The target is a NifB/NifX family molybdenum-iron cluster-binding protein from Thermococcus sp.

Target sequence: MRVAVPSDGGFEGNAVPLNKASGIAVAQIGPDGIKEVKVIRPGEDTIGEIGKEGVELLIAPEIPEEVVAKLSSLGIKTLTGVRGRVMDVLSWAMKEAIRAGLSAFAKGTMFMGRGQ

Starting minibinder sequence: SLESKRVLQELIKEVEKIIEDIKKGKPGVAEKGIKGLNKQKKKVEKLPPDIAELAVQIIEKLKEALRKDAKGALEPAKKLRIVAKMLRNL

Predicted starting complex, target first:
Amino acid sequence: MRVAVPSDGGFEGNAVPLNKASGIAVAQIGPDGIKEVKVIRPGEDTIGEIGKEGVELLIAPEIPEEVVAKLSSLGIKTLTGVRGRVMDVLSWAMKEAIRAGLSAFAKGTMFMGRGQ
Amino acid sequence: SLESKRVLQELIKEVEKIIEDIKKGKPGVAEKGIKGLNKQKKKVEKLPPDIAELAVQIIEKLKEALRKDAKGALEPAKKLRIVAKMLRNL
Repeated sequence: MRVAVPSDGGFEGNAVPLNKASGIAVAQIGPDGIKEVKVIRPGEDTIGEIGKEGVELLIAPEIPEEVVAKLSSLGIKTLTGVRGRVMDVLSWAMKEAIRAGLSAFAKGTMFMGRGQ
Repeated sequence: SLESKRVLQELIKEVEKIIEDIKKGKPGVAEKGIKGLNKQKKKVEKLPPDIAELAVQIIEKLKEALRKDAKGALEPAKKLRIVAKMLRNL
């Protein structure tokens, strides 16, 4: 699963609101752990570049409502209200993916990211 | 912790053995697999509570799949191996 976290310092920084990010940390979460893929530099089409990286979930403290809608149109789920260091947010996301995997196994449903 | 990773790696090896035995069509894979998983359950129950809870859920779901249909447990076992690997690397 590919996850994006807007950051003030790449993977070494803290999660920040999307409109205040100096970079978008993109990671692969899976059975091999958390793999750092890249840091997207914000630009003219940041959301399009996030989509091109195959991001399925973007996690941030805050995301403007209009940006949530645009991300959703690309099939990217969003999760707001999450704060802390980027790597701690990604570790938390991996734990949530484990819980969802166990629940989806019982119900046959796919994992879905959720706020809080 | 290193201890949690070591214990979970042993669980993963047991799940992988169950997968291999199903693929080979070995007789008694459900009985043997459940017995091995019960041994692993006793070990994972000693891990930190939040990790232990998830590891026990992996074990119990695989045991249930094996009880229903050993051959049909192949795909559930593969999915649970992925979840177990994620838990080990948490």

Every structure and every effect on binding described here is predicted by computation, not measured.

## Candidate 1

Problem: What happens when the binder takes L87F in helix 4 and L90M at its tail?

Solution: The candidate comes out far behind in the prediction. In the parent sequence, Leu87 rests on the target's Ile98, and Leu90 on its Met94 and Lys95. The candidate cannot be placed reliably, so its contacts are unknown. A rigid ring at 87 might crowd the interface, but the two changes cannot be separated.

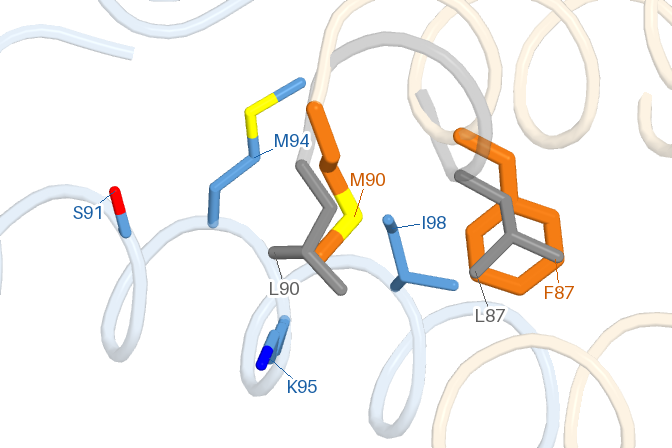
L87F and L90M near target Ser91, Met94, Lys95 and Ile98, with old side chains gray, new ones orange and target residues blue. These views use one predicted model apiece and draw its polar contacts as dashes; only those that persist from model to model count as bonds in the text.

## Candidate 2

Problem: How does the binder respond to P76Q in helix 4?

Solution: The predicted effect is neutral. Pro76 lies against the target's Phe105, and glutamine does too, suggesting that this contact does not need proline's ring. The parent sequence stays.

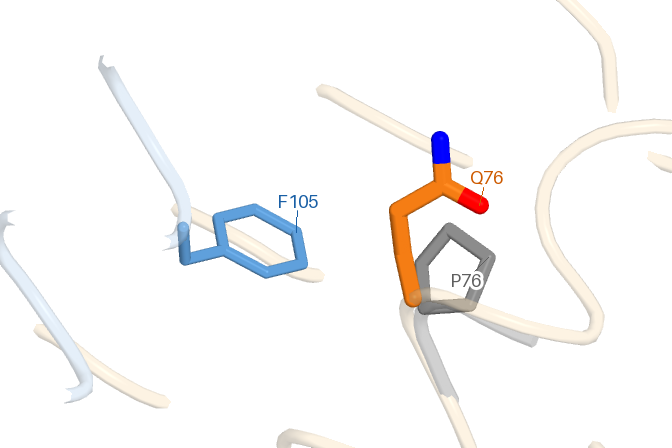
P76Q beside target Phe105.

## Candidate 3

Problem: Does A70P, also in helix 4, make a difference?

Solution: The prediction puts it level with the parent sequence. Neither residue keeps a steady contact with the target. Proline often disrupts helices, but seems tolerated here. It is not retained.

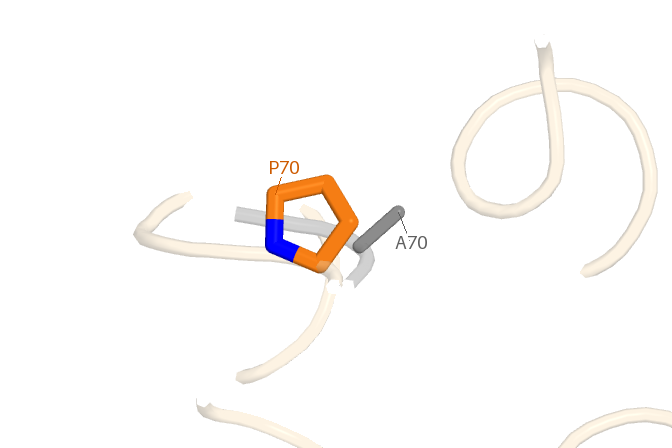
A70P, with no target residue near enough to draw.

## Candidate 4

Problem: What follows from L54Q in helix 3, together with L80V, M86I and L87I in helix 4?

Solution: The predicted effect is strongly negative. The binder's Leu54, Met86 and Leu87 originally converge on target Ile98, with Met86 also reaching Gly30 and Pro31, while Leu80 meets Phe105. No dependable complex emerges for the candidate. One polar and three beta-branched replacements may disturb this hydrophobic surface, though none can be blamed individually.

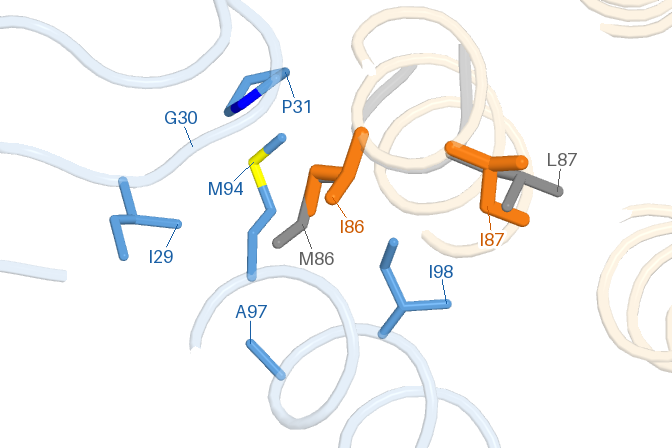
M86I and L87I, overlaid on the parent sequence's pose, near target Pro31, Met94, Ala97 and Ile98.

## Candidate 5

Problem: How do I82L and L87V fare together in helix 4?

Solution: They leave the prediction about where it was. Leu82 inherits the contact with target Pro31, and Val87 still reaches target Ile98. The binder's Lys79 and Leu90 also pick up the target's Met110 and Ile98, respectively, without a net benefit. Both changed sites appear to accept another aliphatic side chain, but neither change is kept.

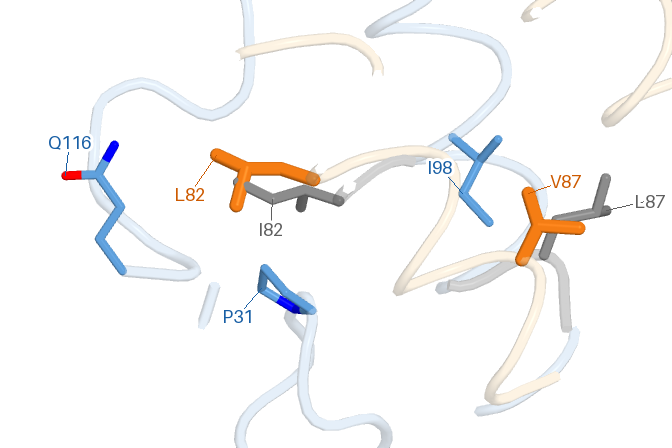
I82L and L87V with target Pro31, Ile98 and Gln116.

## Candidate 6

Problem: What is the effect of L54K in helix 3 with V83I, K85I and N89F in helix 4?

Solution: This candidate falls far behind in the prediction and has no trustworthy pose. In the parent sequence, Leu54 and Val83 cover target Ile98, and Val83 also meets Leu102. The binder's Lys85 touches target Pro31, while its Asn89 hydrogen-bonds to that proline's backbone. Phenylalanine cannot make this side-chain bond, and lysine brings charge to a hydrophobic contact. Either could contribute.

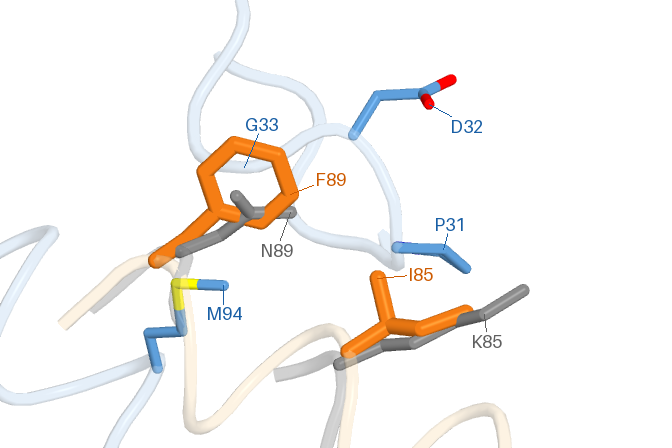
N89F and K85I near target Pro31, Asp32, Gly33 and Met94.

## Candidate 7

Problem: What if two leucines become charged, through L54D in helix 3 and L90K at the tail?

Solution: The predicted effect is negative. Binder residue 54 leaves target Ile98 for Leu102. Leu90 sat against target Met94 and Lys95, whereas Lys90 only grazes Lys95 and Ile98. The binder's Asp50 also loses its salt bridge to Lys95, and its Leu87 loses Ile98. Charges may sit poorly around this hydrophobic patch, and Lys90 may repel the target's lysine, but their shares are unresolved.

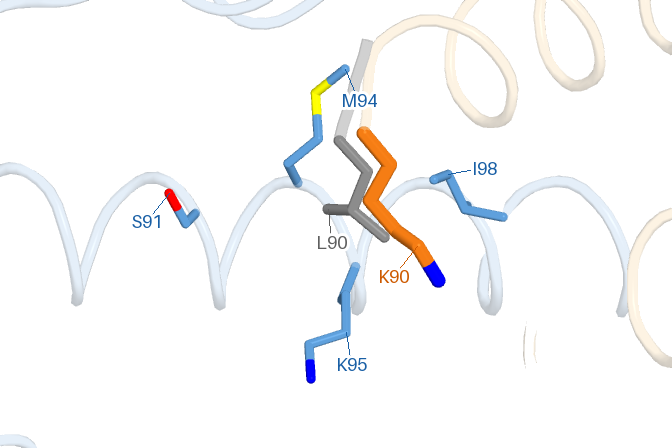
L90K near target Ser91, Met94, Lys95 and Ile98.

## Candidate 8

Problem: Where do Q57S in helix 3, K85V and M86Q in helix 4, and L90F at the tail leave the design?

Solution: They leave it far behind in the prediction. The original residues span much of the site: Gln57 meets target Leu102, Lys85 meets Pro31, Met86 links Gly30 and Pro31 with Ile98, and Leu90 meets Met94 and Lys95. The new arrangement is too uncertain to read. Making position 86 polar is one plausible cost among several.

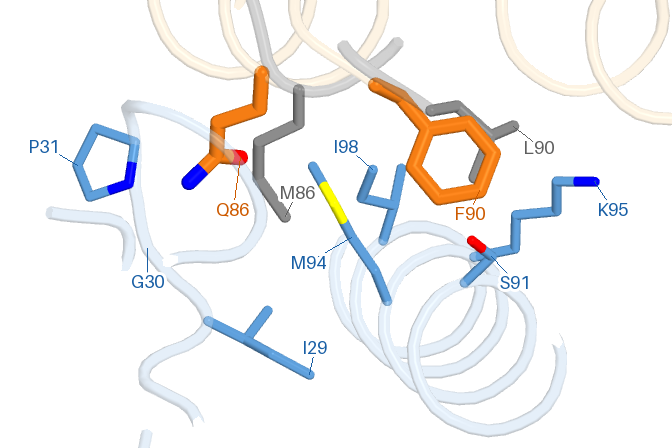
M86Q and L90F near target Gly30, Pro31, Met94, Lys95 and Ile98.

## Candidate 9

Problem: What comes of I22L in helix 1 paired with L90W at the tail?

Solution: The pair comes out ahead in the prediction and gives the new parent sequence. Trp90 keeps leucine's contacts with target Met94 and Lys95, extends to Ile98, and hydrogen-bonds with Ser91, including its backbone. The binder's Leu54 gains target Lys95, and its Val83 gains Gly101. Position 22 has no steady target contact before or after, so tryptophan's broad ring and bonding ability are the likelier explanation, although an indirect role for I22L remains possible.

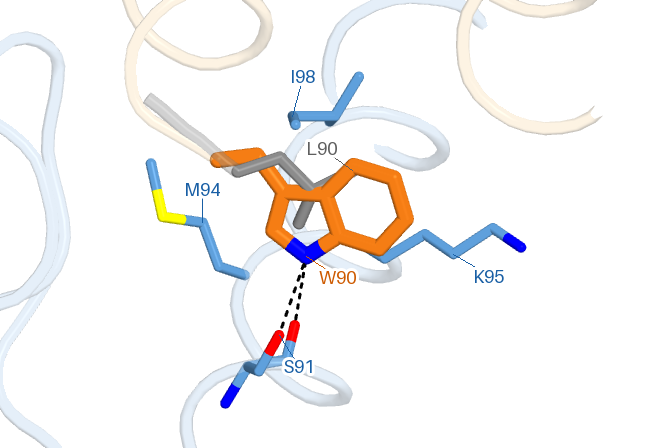
L90W with target Ser91, Met94, Lys95 and Ile98.

## Candidate 10

Problem: How does the design do with E10A in helix 1, K68A in helix 3, V83Y in helix 4 and W90L at the tail?

Solution: The predicted effect is positive, and all four changes carry forward. Tyr83 meets the same target residues as valine: Ile98, Gly101 and Leu102. Glycine has no side chain, so it may leave room that a ring fills better. Leu90 gives up tryptophan's hydrogen bonds and Ile98 contact, but touches target Ser91, Met94 and Lys95. The binder's Glu53 gains a salt bridge to target Arg99, which its Leu54 now touches too. Positions 10 and 68 remain off the interface. No single change can claim the gain.

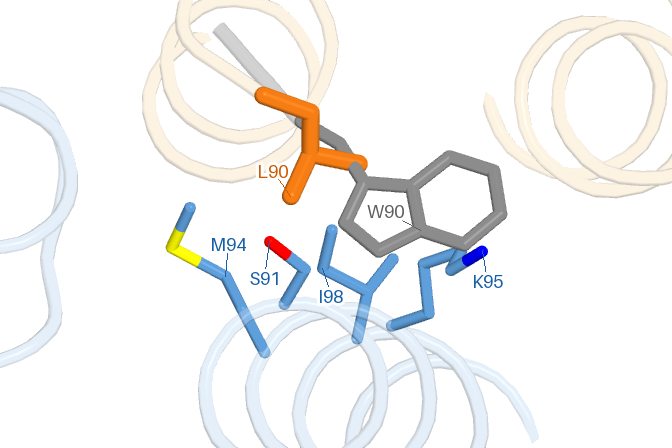
W90L with target Ser91, Met94, Lys95 and Ile98.

## Candidate 11

Problem: What does P76Q do in this updated parent sequence?

Solution: The candidate draws level in the prediction. Glutamine again takes over proline's contact with target Phe105, with no apparent use for its polar amide. Pro76 stays.

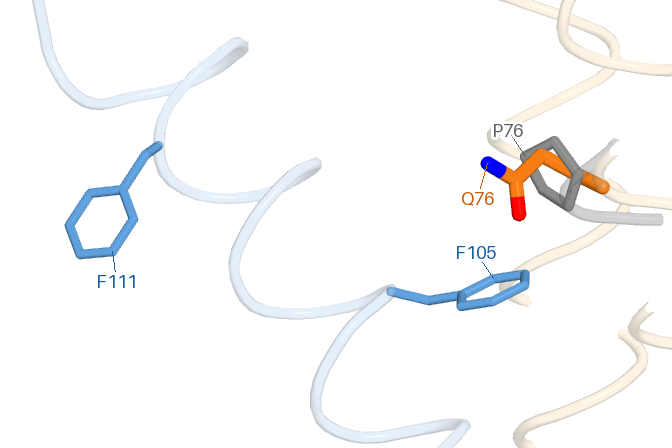
P76Q near target Phe105 and Phe111.

## Candidate 12

Problem: Does removing a methyl group from helix 3, with A55G, matter?

Solution: The predicted effect is negligible. Although it neighbors the binder's Leu54, position 55 has no steady target contact as either residue. Glycine tends to loosen helices, but no penalty shows here. Alanine is kept.

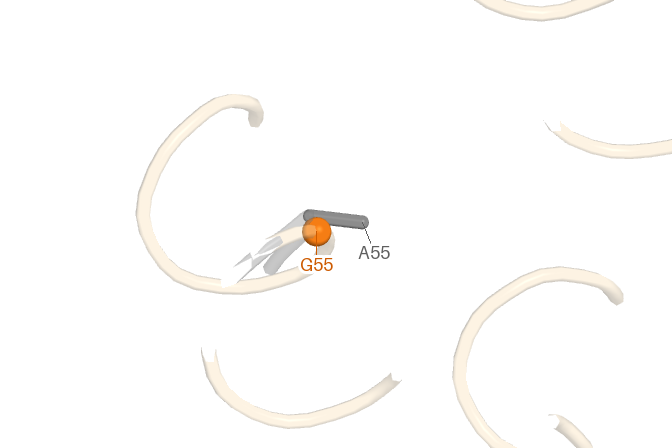
A55G, with no target residue within drawing range.

## Candidate 13

Problem: What results when V15I in helix 1 accompanies P76Q?

Solution: The prediction is essentially unchanged. Neither valine nor isoleucine at 15 engages the target, and position 76 stays against target Phe105. The pair offers no new contact and is set aside.

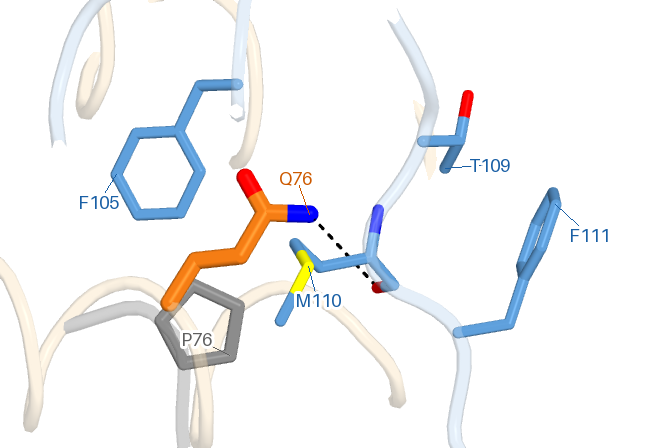
P76Q near target Phe105, Thr109, Met110 and Phe111.

## Candidate 14

Problem: And if P76Q is combined with K32R in helix 2?

Solution: This candidate ties with the parent sequence in the prediction. Binder position 32 keeps its positive charge and still has no lasting target contact, while Gln76 meets target Phe105 as proline does. Neither change carries forward.

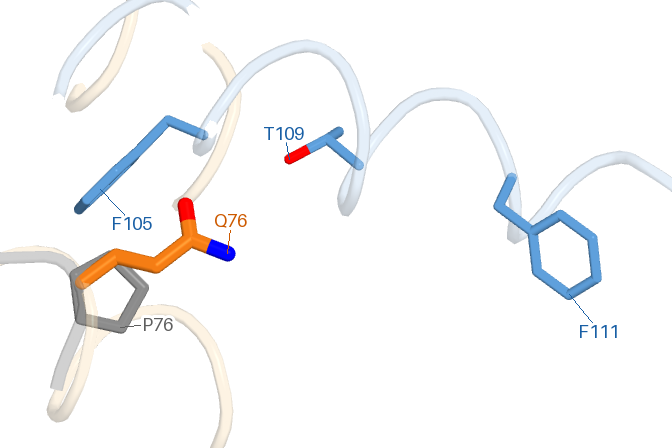
P76Q near target Phe105, Thr109 and Phe111.

## Candidate 15

Problem: What do K61R, E64R and A65S in helix 3 do alongside L90F at the tail?

Solution: The set comes out behind in the prediction. Arg61 adds target Ala106 to lysine's Phe105 contact, Arg64 loses glutamate's faint touch on target Lys107, and position 65 stays off the interface. Phe90 meets the same target residues as leucine. At the target's loop, the binder's Ile82 loses Pro31, and its Asn89 trades Asp32 for Gly33. A looser hold on that loop may explain the setback, but which change causes it is unclear.

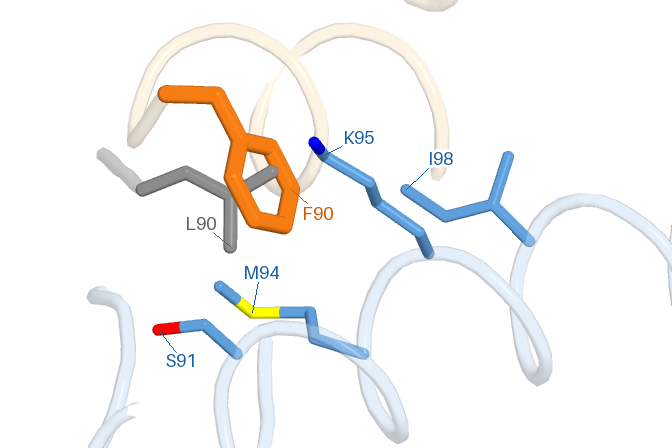
L90F with target Ser91, Met94, Lys95 and Ile98.

## Candidate 16

Problem: What does V15I contribute alone?

Solution: Its predicted effect is neutral. The side chain gains a carbon but still makes no steady contact with the target, so Val15 remains.

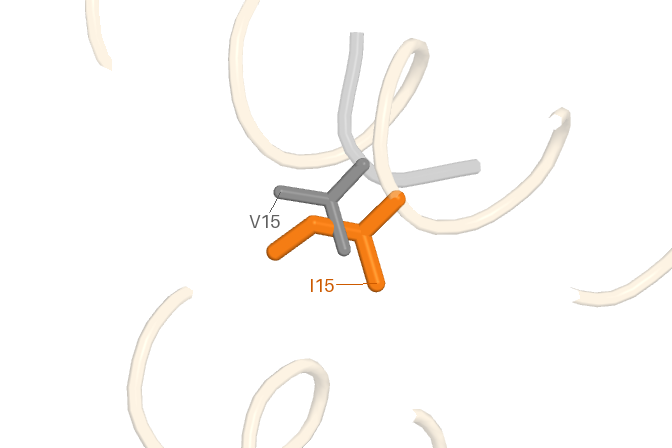
V15I, with no target residue close enough to show.

## Candidate 17

Problem: How does removing a hydroxyl from helix 4, with Y83F, affect the design?

Solution: The two versions come out even in the prediction. Phenylalanine covers target Ile98, Gly101 and Leu102 as tyrosine does, which implies that the hydroxyl is dispensable and the ring supplies the packing. Tyr83 is retained.

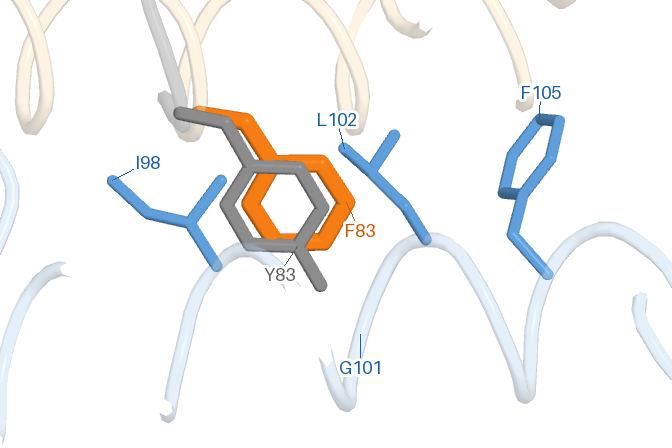
Y83F with target Ile98, Gly101, Leu102 and Phe105.

## Candidate 18

Problem: What happens when L90S makes the tail residue small and polar?

Solution: The candidate comes out ahead in the prediction, and the change is adopted. Ser90 keeps leucine's contacts with target Met94 and Lys95, and its backbone now hydrogen-bonds to target Ser91. The binder's Asn89 also gains target Gly33. A small side chain may let the chain end settle into a bonding position. Trp90 bonded to Ser91 too, so that link may matter more than size.

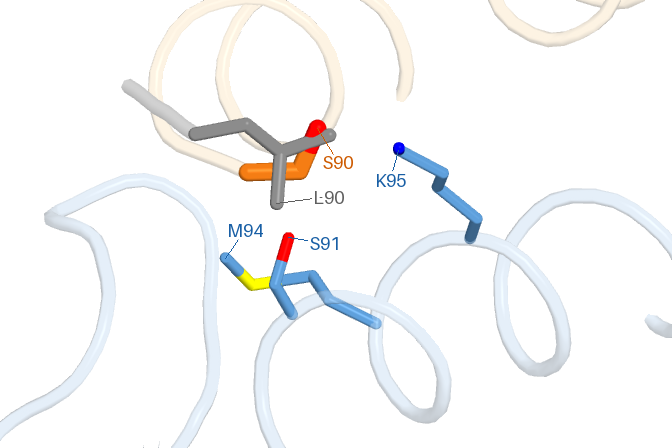
L90S with target Ser91, Met94 and Lys95.

## What the predictions favor

Candidate 18 is the best design overall, with a confidently modelled interface and a large predicted lead over the start. It carries E10A, I22L, K68A, V83Y and L90S.

Final sequence: SLESKRVLQALIKEVEKIIEDLKKGKPGVAEKGIKGLNKQKKKVEKLPPDIAELAVQIIEKLKEALRADAKGALEPAKKLRIYAKMLRNS

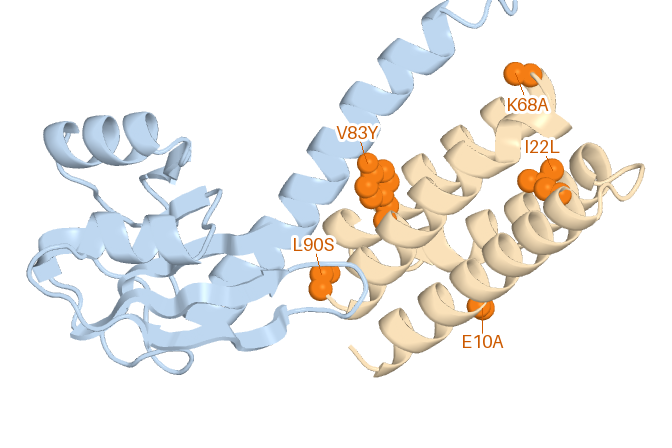
The whole final complex, with the target pale blue, the binder pale orange and side chains that differ from the start as orange spheres.

The predictions favor hydrophobic cover for the target's helical patch of Ile98, Gly101, Leu102 and Phe105. Binder Leu54, Ile58, Leu80, Tyr83, Met86 and Leu87 supply it, flanked by Gln57, Lys61 and Lys79. Either tyrosine or phenylalanine serves at 83, valine appears tolerable at 87, and proline and glutamine are interchangeable at 76.

Around that patch, the favored design pairs acidic binder residues with basic target ones: Asp50 with Lys95, and Glu53 with Arg99. It holds the target's Pro31 loop through Ile82, Lys85, Met86 and a hydrogen bond from Asn89. At binder position 90, the predictions prefer serine to leucine, the only gain traced to a single change, apparently through a backbone bond to target Ser91.

They argue against polar or charged residues at binder positions 54 and 86, and against replacing several core contacts at once, though these cautions rest on combined changes. Changes confined to positions away from the interface bring no predicted benefit.